Substitutions in an antibody Fv designed against an Oligella DUF4298 protein

The target is a DUF4298 domain-containing protein from Oligella, possibly just one domain of it. The site was mostly helical, with an acidic patch beside a more hydrophobic stretch.

Target sequence: MEQQFKHIKQMEHILNQMNELMETLRTTHAQWAEVQADYDALVSYYGSAQWHADNEAYDRGELPKDLPCGVLSEDAVFNLIAEQQAVAVEFVKLGAEILSK

Starting Fv: VH: EVQLVESGGALVQPGRSLRLSCAASGFLVRRRRMHWVRQAPGKGLEWVSGITSDEGKTGYADSVKGRFTISRDNAKNSLYLQVNSLRAEDTALYYCVKMKRELKPGGKLASYFDYWGQGTLVTVSS VL: DIVMTQFPLSLPVTPGEPASISCRSSQSLLGFFGANLLDWYLQKPGQSPQLLIYLASNRFSGVPDRFSGSGSGTDFTLKISRVEAEDVGVYYCMQVYGDPTFGQGTRLEIK

Predicted starting complex, target first:
Amino acid sequence: MEQQFKHIKQMEHILNQMNELMETLRTTHAQWAEVQADYDALVSYYGSAQWHADNEAYDRGELPKDLPCGVLSEDAVFNLIAEQQAVAVEFVKLGAEILSK
Amino acid sequence: EVQLVESGGALVQPGRSLRLSCAASGFLVRRRRMHWVRQAPGKGLEWVSGITSDEGKTGYADSVKGRFTISRDNAKNSLYLQVNSLRAEDTALYYCVKMKRELKPGGKLASYFDYWGQGTLVTVSS
Amino acid sequence: DIVMTQFPLSLPVTPGEPASISCRSSQSLLGFFGANLLDWYLQKPGQSPQLLIYLASNRFSGVPDRFSGSGSGTDFTLKISRVEAEDVGVYYCMQVYGDPTFGQGTRLEIK
Repeated sequence: MEQQFKHIKQMEHILNQMNELMETLRTTHAQWAEVQADYDALVSYYGSAQWHADNEAYDRGELPKDLPCGVLSEDAVFNLIAEQQAVAVEFVKLGAEILSK
Repeated sequence: EVQLVESGGALVQPGRSLRLSCAASGFLVRRRRMHWVRQAPGKGLEWVSGITSDEGKTGYADSVKGRFTISRDNAKNSLYLQVNSLRAEDTALYYCVKMKRELKPGGKLASYFDYWGQGTLVTVSS
Repeated sequence: DIVMTQFPLSLPVTPGEPASISCRSSQSLLGFFGANLLDWYLQKPGQSPQLLIYLASNRFSGVPDRFSGSGSGTDFTLKISRVEAEDVGVYYCMQVYGDPTFGQGTRLEIK
């Protein structure tokens, strides 16, 4: 490789990395926006009368043994809510940094 | 009815080990965040350790990190604290504590200790 | 570590009079959506601690309305509008912003 043109290859590589990252972010953002209605349903279920009734059924051994029921854990939805809030803040912070240059 | 009953506290020499137990009823320990909080005689409260529901991630106060291990046995609905390399400053009444975590109106996440046991006494004396 | 400092450490009160306990944290306890991650506990003589207030100002179920919490960020106050004999004990603030830490305690006594 010609040493005098090595910087062009380096800049092209950065351009390609940024383009790939921008496409991933657009796709992920669209998926995140689309899932909000389902997320709201999950949050509404958490701590509801139905959520409590399902927990009581679990305590009585009435749930099928193979049924994934992590959603009945107090921490599972709580931690998801906290994680979404934290990730949203990280995006706001990064966006502000980029736009303030 | 929620109950937490601690046991396993004893008088021991420095450097020894104990296993503290907490038998829970009225709820499943696997589905709650559980903690140990201690109180030295005539002193205030000190958080010692916690364990999350499901995954069982653990946390420790710096004063006990590396010496204490929190665990649970879901089949026995019990919480444990293995206390190794005991020192005089570990002398305390050890409480088993249940944490409540919930989403409140306005998006506010709350965490608090809603039930405490009566405690088990560990005395470290030479 | 988040350090919690209570004032006063000893609080003699005449029955029927108000009481006020301050709690200060070494860093802000303010979480998302204005949530102040601070709880208040009472330990009556010979008993285990019991929850009074969570999220700085929310009374726990069964706690009399003479107890109120206020404050934000680093400075918090627990008030008792009219002290009763059953309110005797040690009051602790506790932060849950990180791994829990307690204040030193405030001993409330009837004089």

All structures and effects were computed, not measured. Antibody residues are labelled VH or VL and numbered sequentially along each chain; unlabelled residues are the target's. Each variant was made from, and compared with, the reference: the best design so far.

Variant 1. With VH R31Y and VL F32L, one would expect about the same affinity as the starting reference. VH Tyr31 gave up arginine's hydrogen bond to Asn55, but packed against Tyr58, Leu72 and Ser73 and bonded to the Cys69 and Glu74 backbones. VL Leu32 kept Gln85 and Val89 but lost Ala86. Gains and losses may have cancelled.

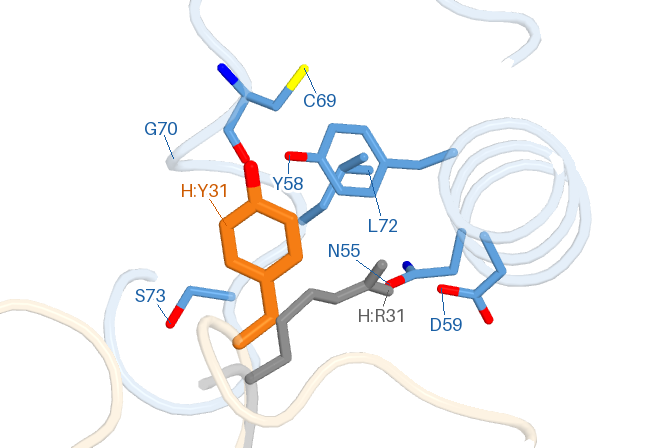
VH R31Y near Asn55, Tyr58, Leu72 and Ser73, with the old side chain gray, the new one orange and target residues blue. Only one of the repeated predictions is pictured each time, with dashes for its possible hydrogen bonds; the description keeps to bonds found in a majority of the models.

Variant 2. The Fv with VH L28K and R30T was predicted to bind more avidly, and became the reference. VH Lys28 touched Tyr58 as well as Asp59, plausibly a welcome neighbour for a positive charge. VH Thr30 still lay against Tyr58, without arginine's hydrogen bond. Meanwhile VH Arg31 gained backbone hydrogen bonds to Cys69 and Glu74, so the benefit may have been indirect.

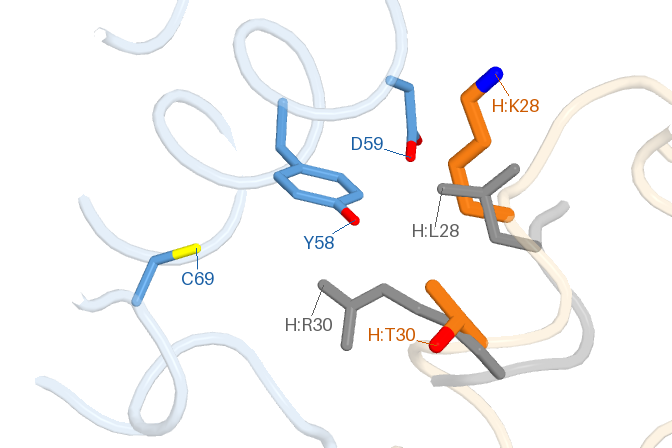
VH L28K and R30T beside Tyr58, Asp59 and Cys69.

Variant 3. Given VH T52A and VL F32L, predicted recognition continued essentially unaltered. VH position 52 only grazed Asp75 either way, and VL Leu32 again lost Ala86. Small losses nearby, including a bond from VH Ser53 to the Asp75 backbone, had no evident cost.

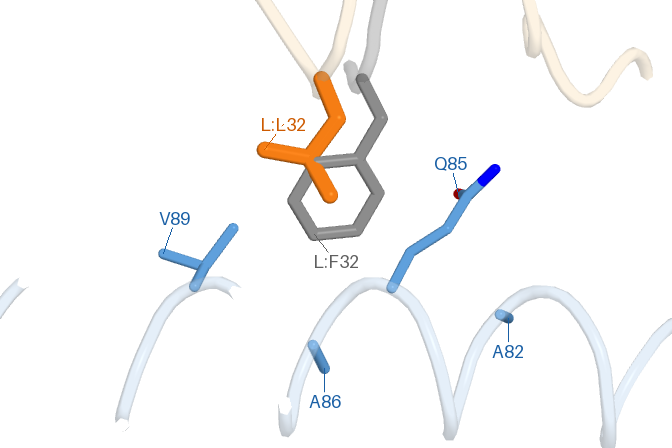
VL F32L beside Gln85, Ala86 and Val89.

Variant 4. With VH K28R and VL F32L introduced, computed affinity held steady. Arginine preserved lysine's charge and its contacts with Tyr58 and Asp59. Leucine still covered Gln85 and Val89, suggesting that VL position 32 did not need an aromatic ring.

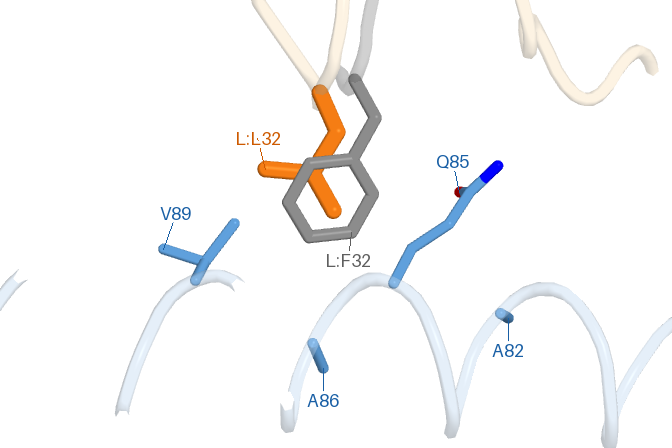
VL F32L with Ala82, Gln85, Ala86 and Val89.

Variant 5. One would expect VH K28L, R32K and D54E to tighten binding, and this became the reference. The restored VH Leu28 touched only Asp59, VH Lys32 kept the Glu74 salt bridge, and the longer VH Glu54 added packing to its hydrogen bond with Ser73. VH Arg31 left Cys69, bonded to Asn55 and the Leu72 backbone, and formed a salt bridge with Asp59. That rearrangement may explain the gain, though no one substitution could be credited.

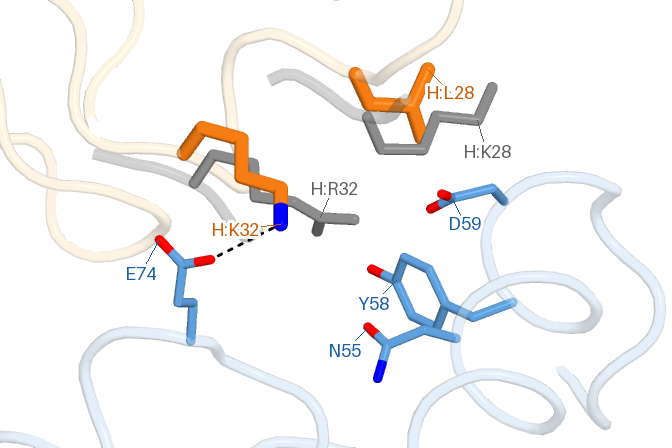
VH K28L and R32K with Tyr58, Asp59 and Glu74.

Variant 6. The Fv with VH G107R and L109V was predicted to bind far less avidly, and no reliable complex emerged. VH Gly107 had only brushed Gln85, whereas VH Leu109 had rested on Phe78, Ile81 and Ala82. The shorter valine may have fitted that hydrophobic patch poorly.

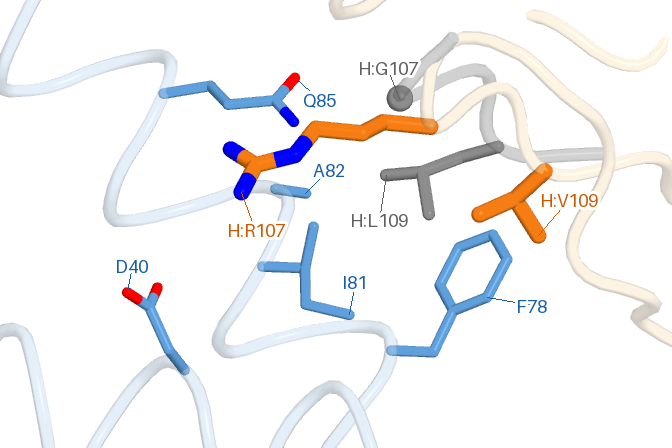
VH L109V and G107R, overlaid on the reference pose, near Asp40, Phe78, Ile81 and Ala82.

Variant 7. Under VH T30R, K100A and K104G, predicted recognition deteriorated. VH Arg30 regained its hydrogen bond to Tyr58, but VH Glu54 lost its bond to Ser73. VH Lys100 had only skimmed His52 and Glu74, and VH position 104 made no lasting contact either way. Removing positive charge near an acidic surface may have hurt, but the contacts left the cause unclear.

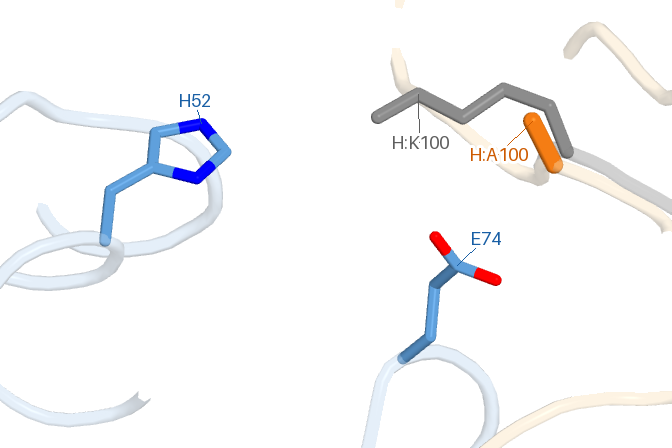
VH K100A near His52 and Glu74.

Variant 8. With VH R101L and S111V introduced, computed affinity fell. VH Leu101 still packed against Glu74, Asp75 and Phe78, but lacked arginine's salt bridge to Asp75 and hydrogen bonds to Asn79 and Glu74. Closer contact between VH Val111 and Phe78 apparently could not compensate.

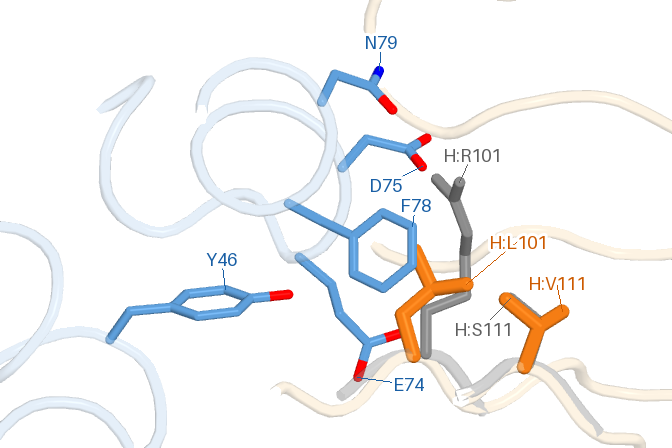
VH R101L and S111V with Glu74, Asp75, Phe78 and Asn79.

Variant 9. With VH R31N, VH L109I and VL F32L, one would expect much weaker binding. No pose could be trusted, so the new contacts were unknown. Asparagine could not offer VH Arg31's salt bridge to Asp59, and isoleucine, branched closer to the backbone than leucine, may have sat badly on Phe78 and Ile81. The VL substitution had seemed harmless before.

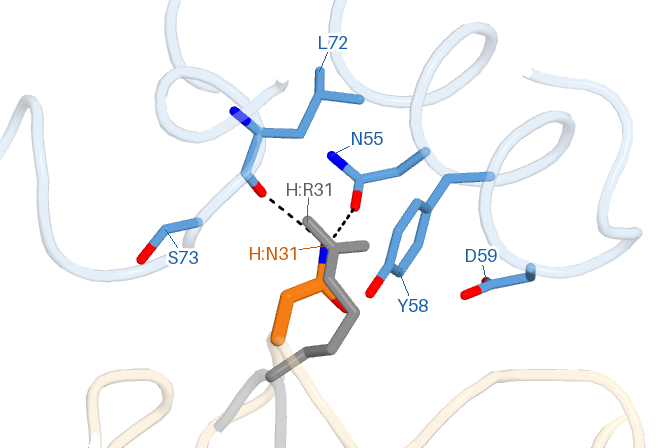
VH R31N near Asn55, Tyr58, Asp59 and Leu72.

Variant 10. The Fv with VH K32Y and R101L was predicted to bind less avidly. VH Tyr32 merely packed on Glu74, and VH Leu101 kept the backbone bond to Glu74 but lost the polar links to Asp75 and Asn79. Salt bridges to both acids had gone, suggesting that packing was a poor replacement for charge pairing here.

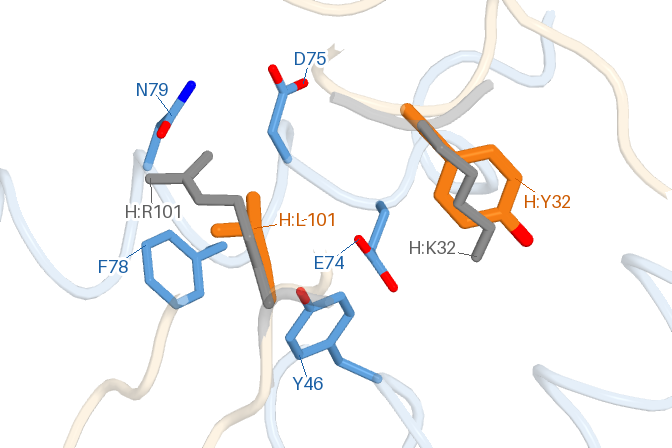
VH R101L and K32Y with Glu74, Asp75, Phe78 and Asn79.

Variant 11. Given VH R31Y and L109R, predicted recognition deteriorated sharply, leaving no dependable pose. Tyrosine removed the charge that paired with Asp59, although it had been tolerated in variant 1, before that bridge existed. Arginine at VH position 109 was the likelier problem, putting a charge where leucine had met a hydrophobic patch.

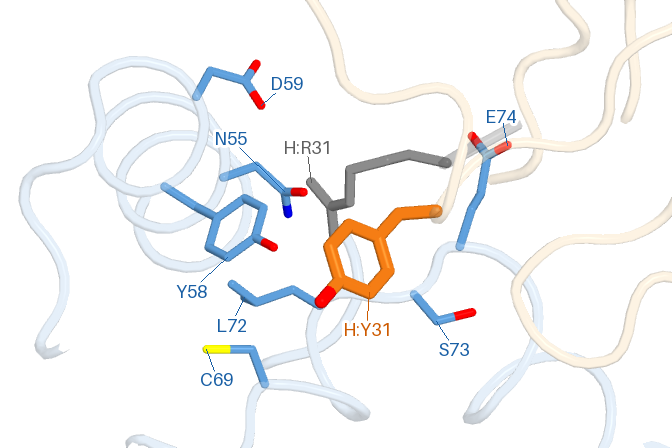
VH R31Y near Asn55, Tyr58, Asp59 and Leu72.

Variant 12. With VH L28A and L109M introduced, computed affinity fell steeply, and the complex could not be placed with confidence. VH Leu28 had touched only Asp59 and had been replaceable before. Suspicion again fell on VH position 109, where flexible methionine perhaps failed to reproduce leucine's fit.

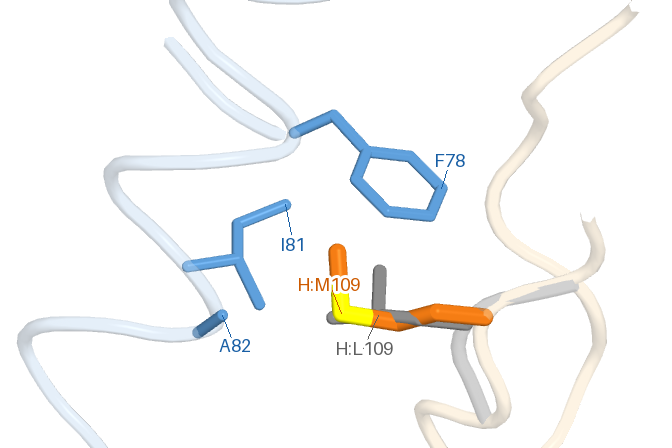
VH L109M beside Phe78, Ile81 and Ala82.

Variant 13. One would expect VH L28R and R31N to weaken binding. VH Arg28 added contact with Tyr58 and a backbone bond to Asp59. VH Asn31 kept the bonds to Asn55 and Leu72, but not the Asp59 salt bridge, a plausible cost. VH Lys100 also took over the Glu74 bridge from VH Lys32, and VH Glu54 lost its Ser73 bond.

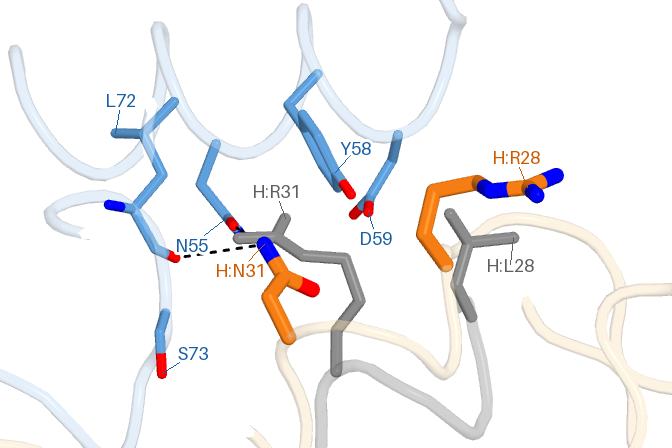
VH R31N and L28R with Asn55, Tyr58, Asp59 and Leu72.

Variant 14. The Fv with VH L103F, VH L109G and VL F33Y was predicted to bind less avidly. VH Gly109 left the hydrophobic patch almost untouched. However, VH Phe103 added Phe78 to its contacts with Tyr46 and Ile81, and VL Tyr33 reached Ile81 and made a backbone bond to Gln85. This partial cover may explain why the loss was milder than with other replacements of VH Leu109.

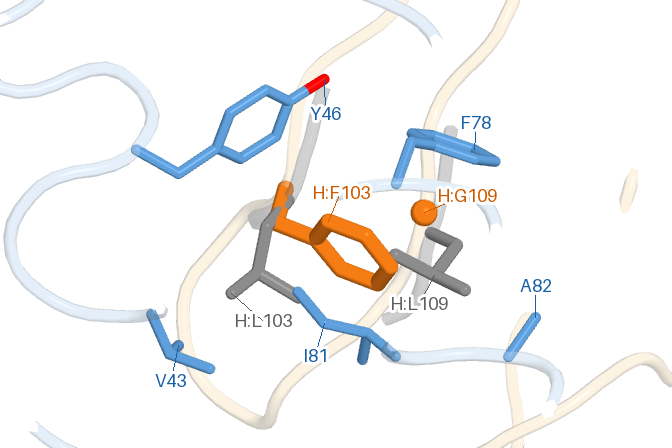
VH L103F and L109G with Tyr46, Phe78, Ile81 and Ala82.

Variant 15. Under VH S53T and G107R, predicted recognition improved, giving a new reference. VH Thr53 kept serine's hydrogen bonds to Asp75 and added one to Ser73. VH Arg107 reached a previously unused acid, Asp40, and formed a salt bridge. Either could have helped, and arginine's presence here pointed to VH L109V as the trouble in variant 6.

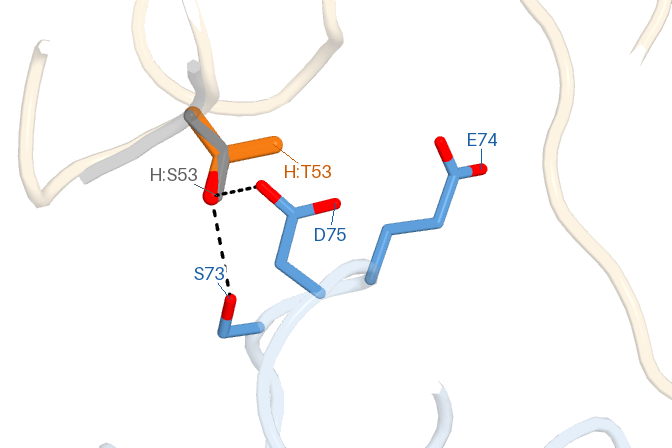
VH S53T beside Ser73, Glu74 and Asp75.

Variant 16. With VH T53S and A110D introduced, computed affinity dropped a long way. The contacts did not explain it: VH Ser53 kept threonine's interactions, and VH position 110 only grazed Phe78 either way. Possibly aspartate was unfavorable beside that ring and near an already acidic surface.

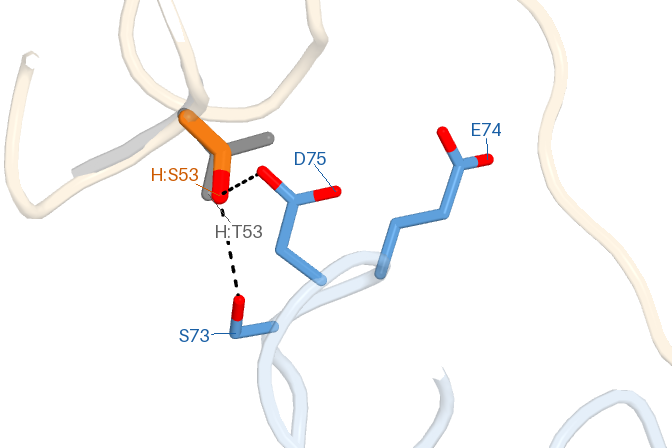
VH T53S beside Ser73, Glu74 and Asp75.

Variant 17. With VH L103G and L109F, one would expect far weaker binding. VH Gly103 lost the packing on Tyr46 and Ile81, making only a backbone bond to Gly47. The bulkier VH Phe109 kept Ile81 but left Phe78 and Ala82 for Val43 and Tyr46, and VH Arg101 lost its bond to Asn79. The loop appeared to have been reseated less favorably.

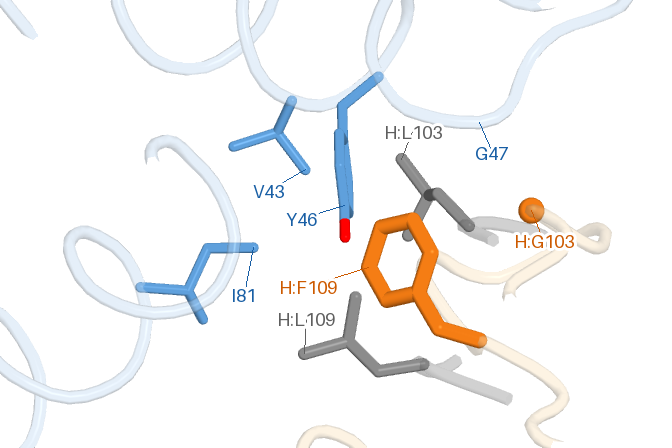
VH L109F and L103G near Val43, Tyr46, Gly47 and Ile81, with the reference overlaid on the new pose.

Variant 18. The Fv with VL G31Y and A35V was predicted to bind more avidly, and became the reference. Direct contacts explained little: VL Tyr31 just brushed Ala82, and VL Val35, like the alanine, made no persistent contact. VL Phe33 newly packed against Ile81, so the substitutions may have helped position the loop.

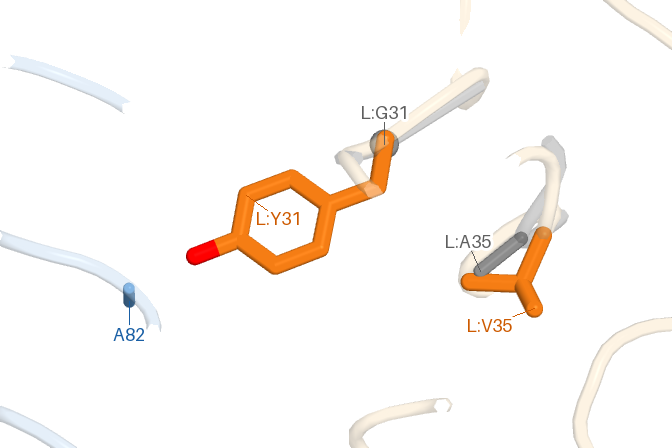
VL G31Y and A35V near Ala82.

Variant 18 was the best overall, with a confidently modelled interface and predicted binding far better than at the start. It carried VH R30T, R32K, S53T, D54E and G107R, plus VL G31Y and A35V.

Final Fv: VH: EVQLVESGGALVQPGRSLRLSCAASGFLVTRKRMHWVRQAPGKGLEWVSGITTEEGKTGYADSVKGRFTISRDNAKNSLYLQVNSLRAEDTALYYCVKMKRELKPGRKLASYFDYWGQGTLVTVSS VL: DIVMTQFPLSLPVTPGEPASISCRSSQSLLYFFGVNLLDWYLQKPGQSPQLLIYLASNRFSGVPDRFSGSGSGTDFTLKISRVEAEDVGVYYCMQVYGDPTFGQGTRLEIK

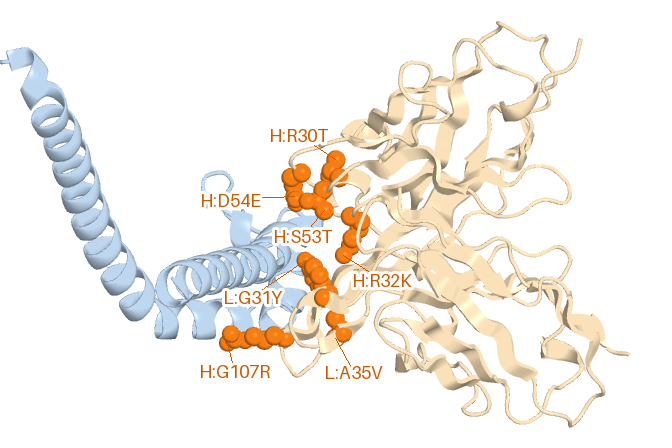
The final complex, target pale blue and Fv pale orange, with side chains that differ from the start as orange spheres.

For this target, the predictions favored positive side chains facing the acids: VH Arg31 at Asp59, VH Lys32 at Glu74, VH Arg33 and Arg101 at Asp75, and VH Arg107 at Asp40. They also favored hydrogen-bonding partners for Ser73 and Asp75, supplied by VH Thr53 and, for Ser73, VH Glu54.

The hydrophobic stretch called for a close nonpolar fit, above all from VH Leu109 on Phe78, Ile81 and Ala82, supported by VH Leu103, VL Phe32 and VL Phe33. Every variant replacing VH Leu109 did worse, although each carried other substitutions too. VH position 28 and VL position 32 looked more forgiving. The predictions argued against altering VH Leu109, trading established salt bridges for neutral contacts and, less certainly, putting an acid at VH position 110.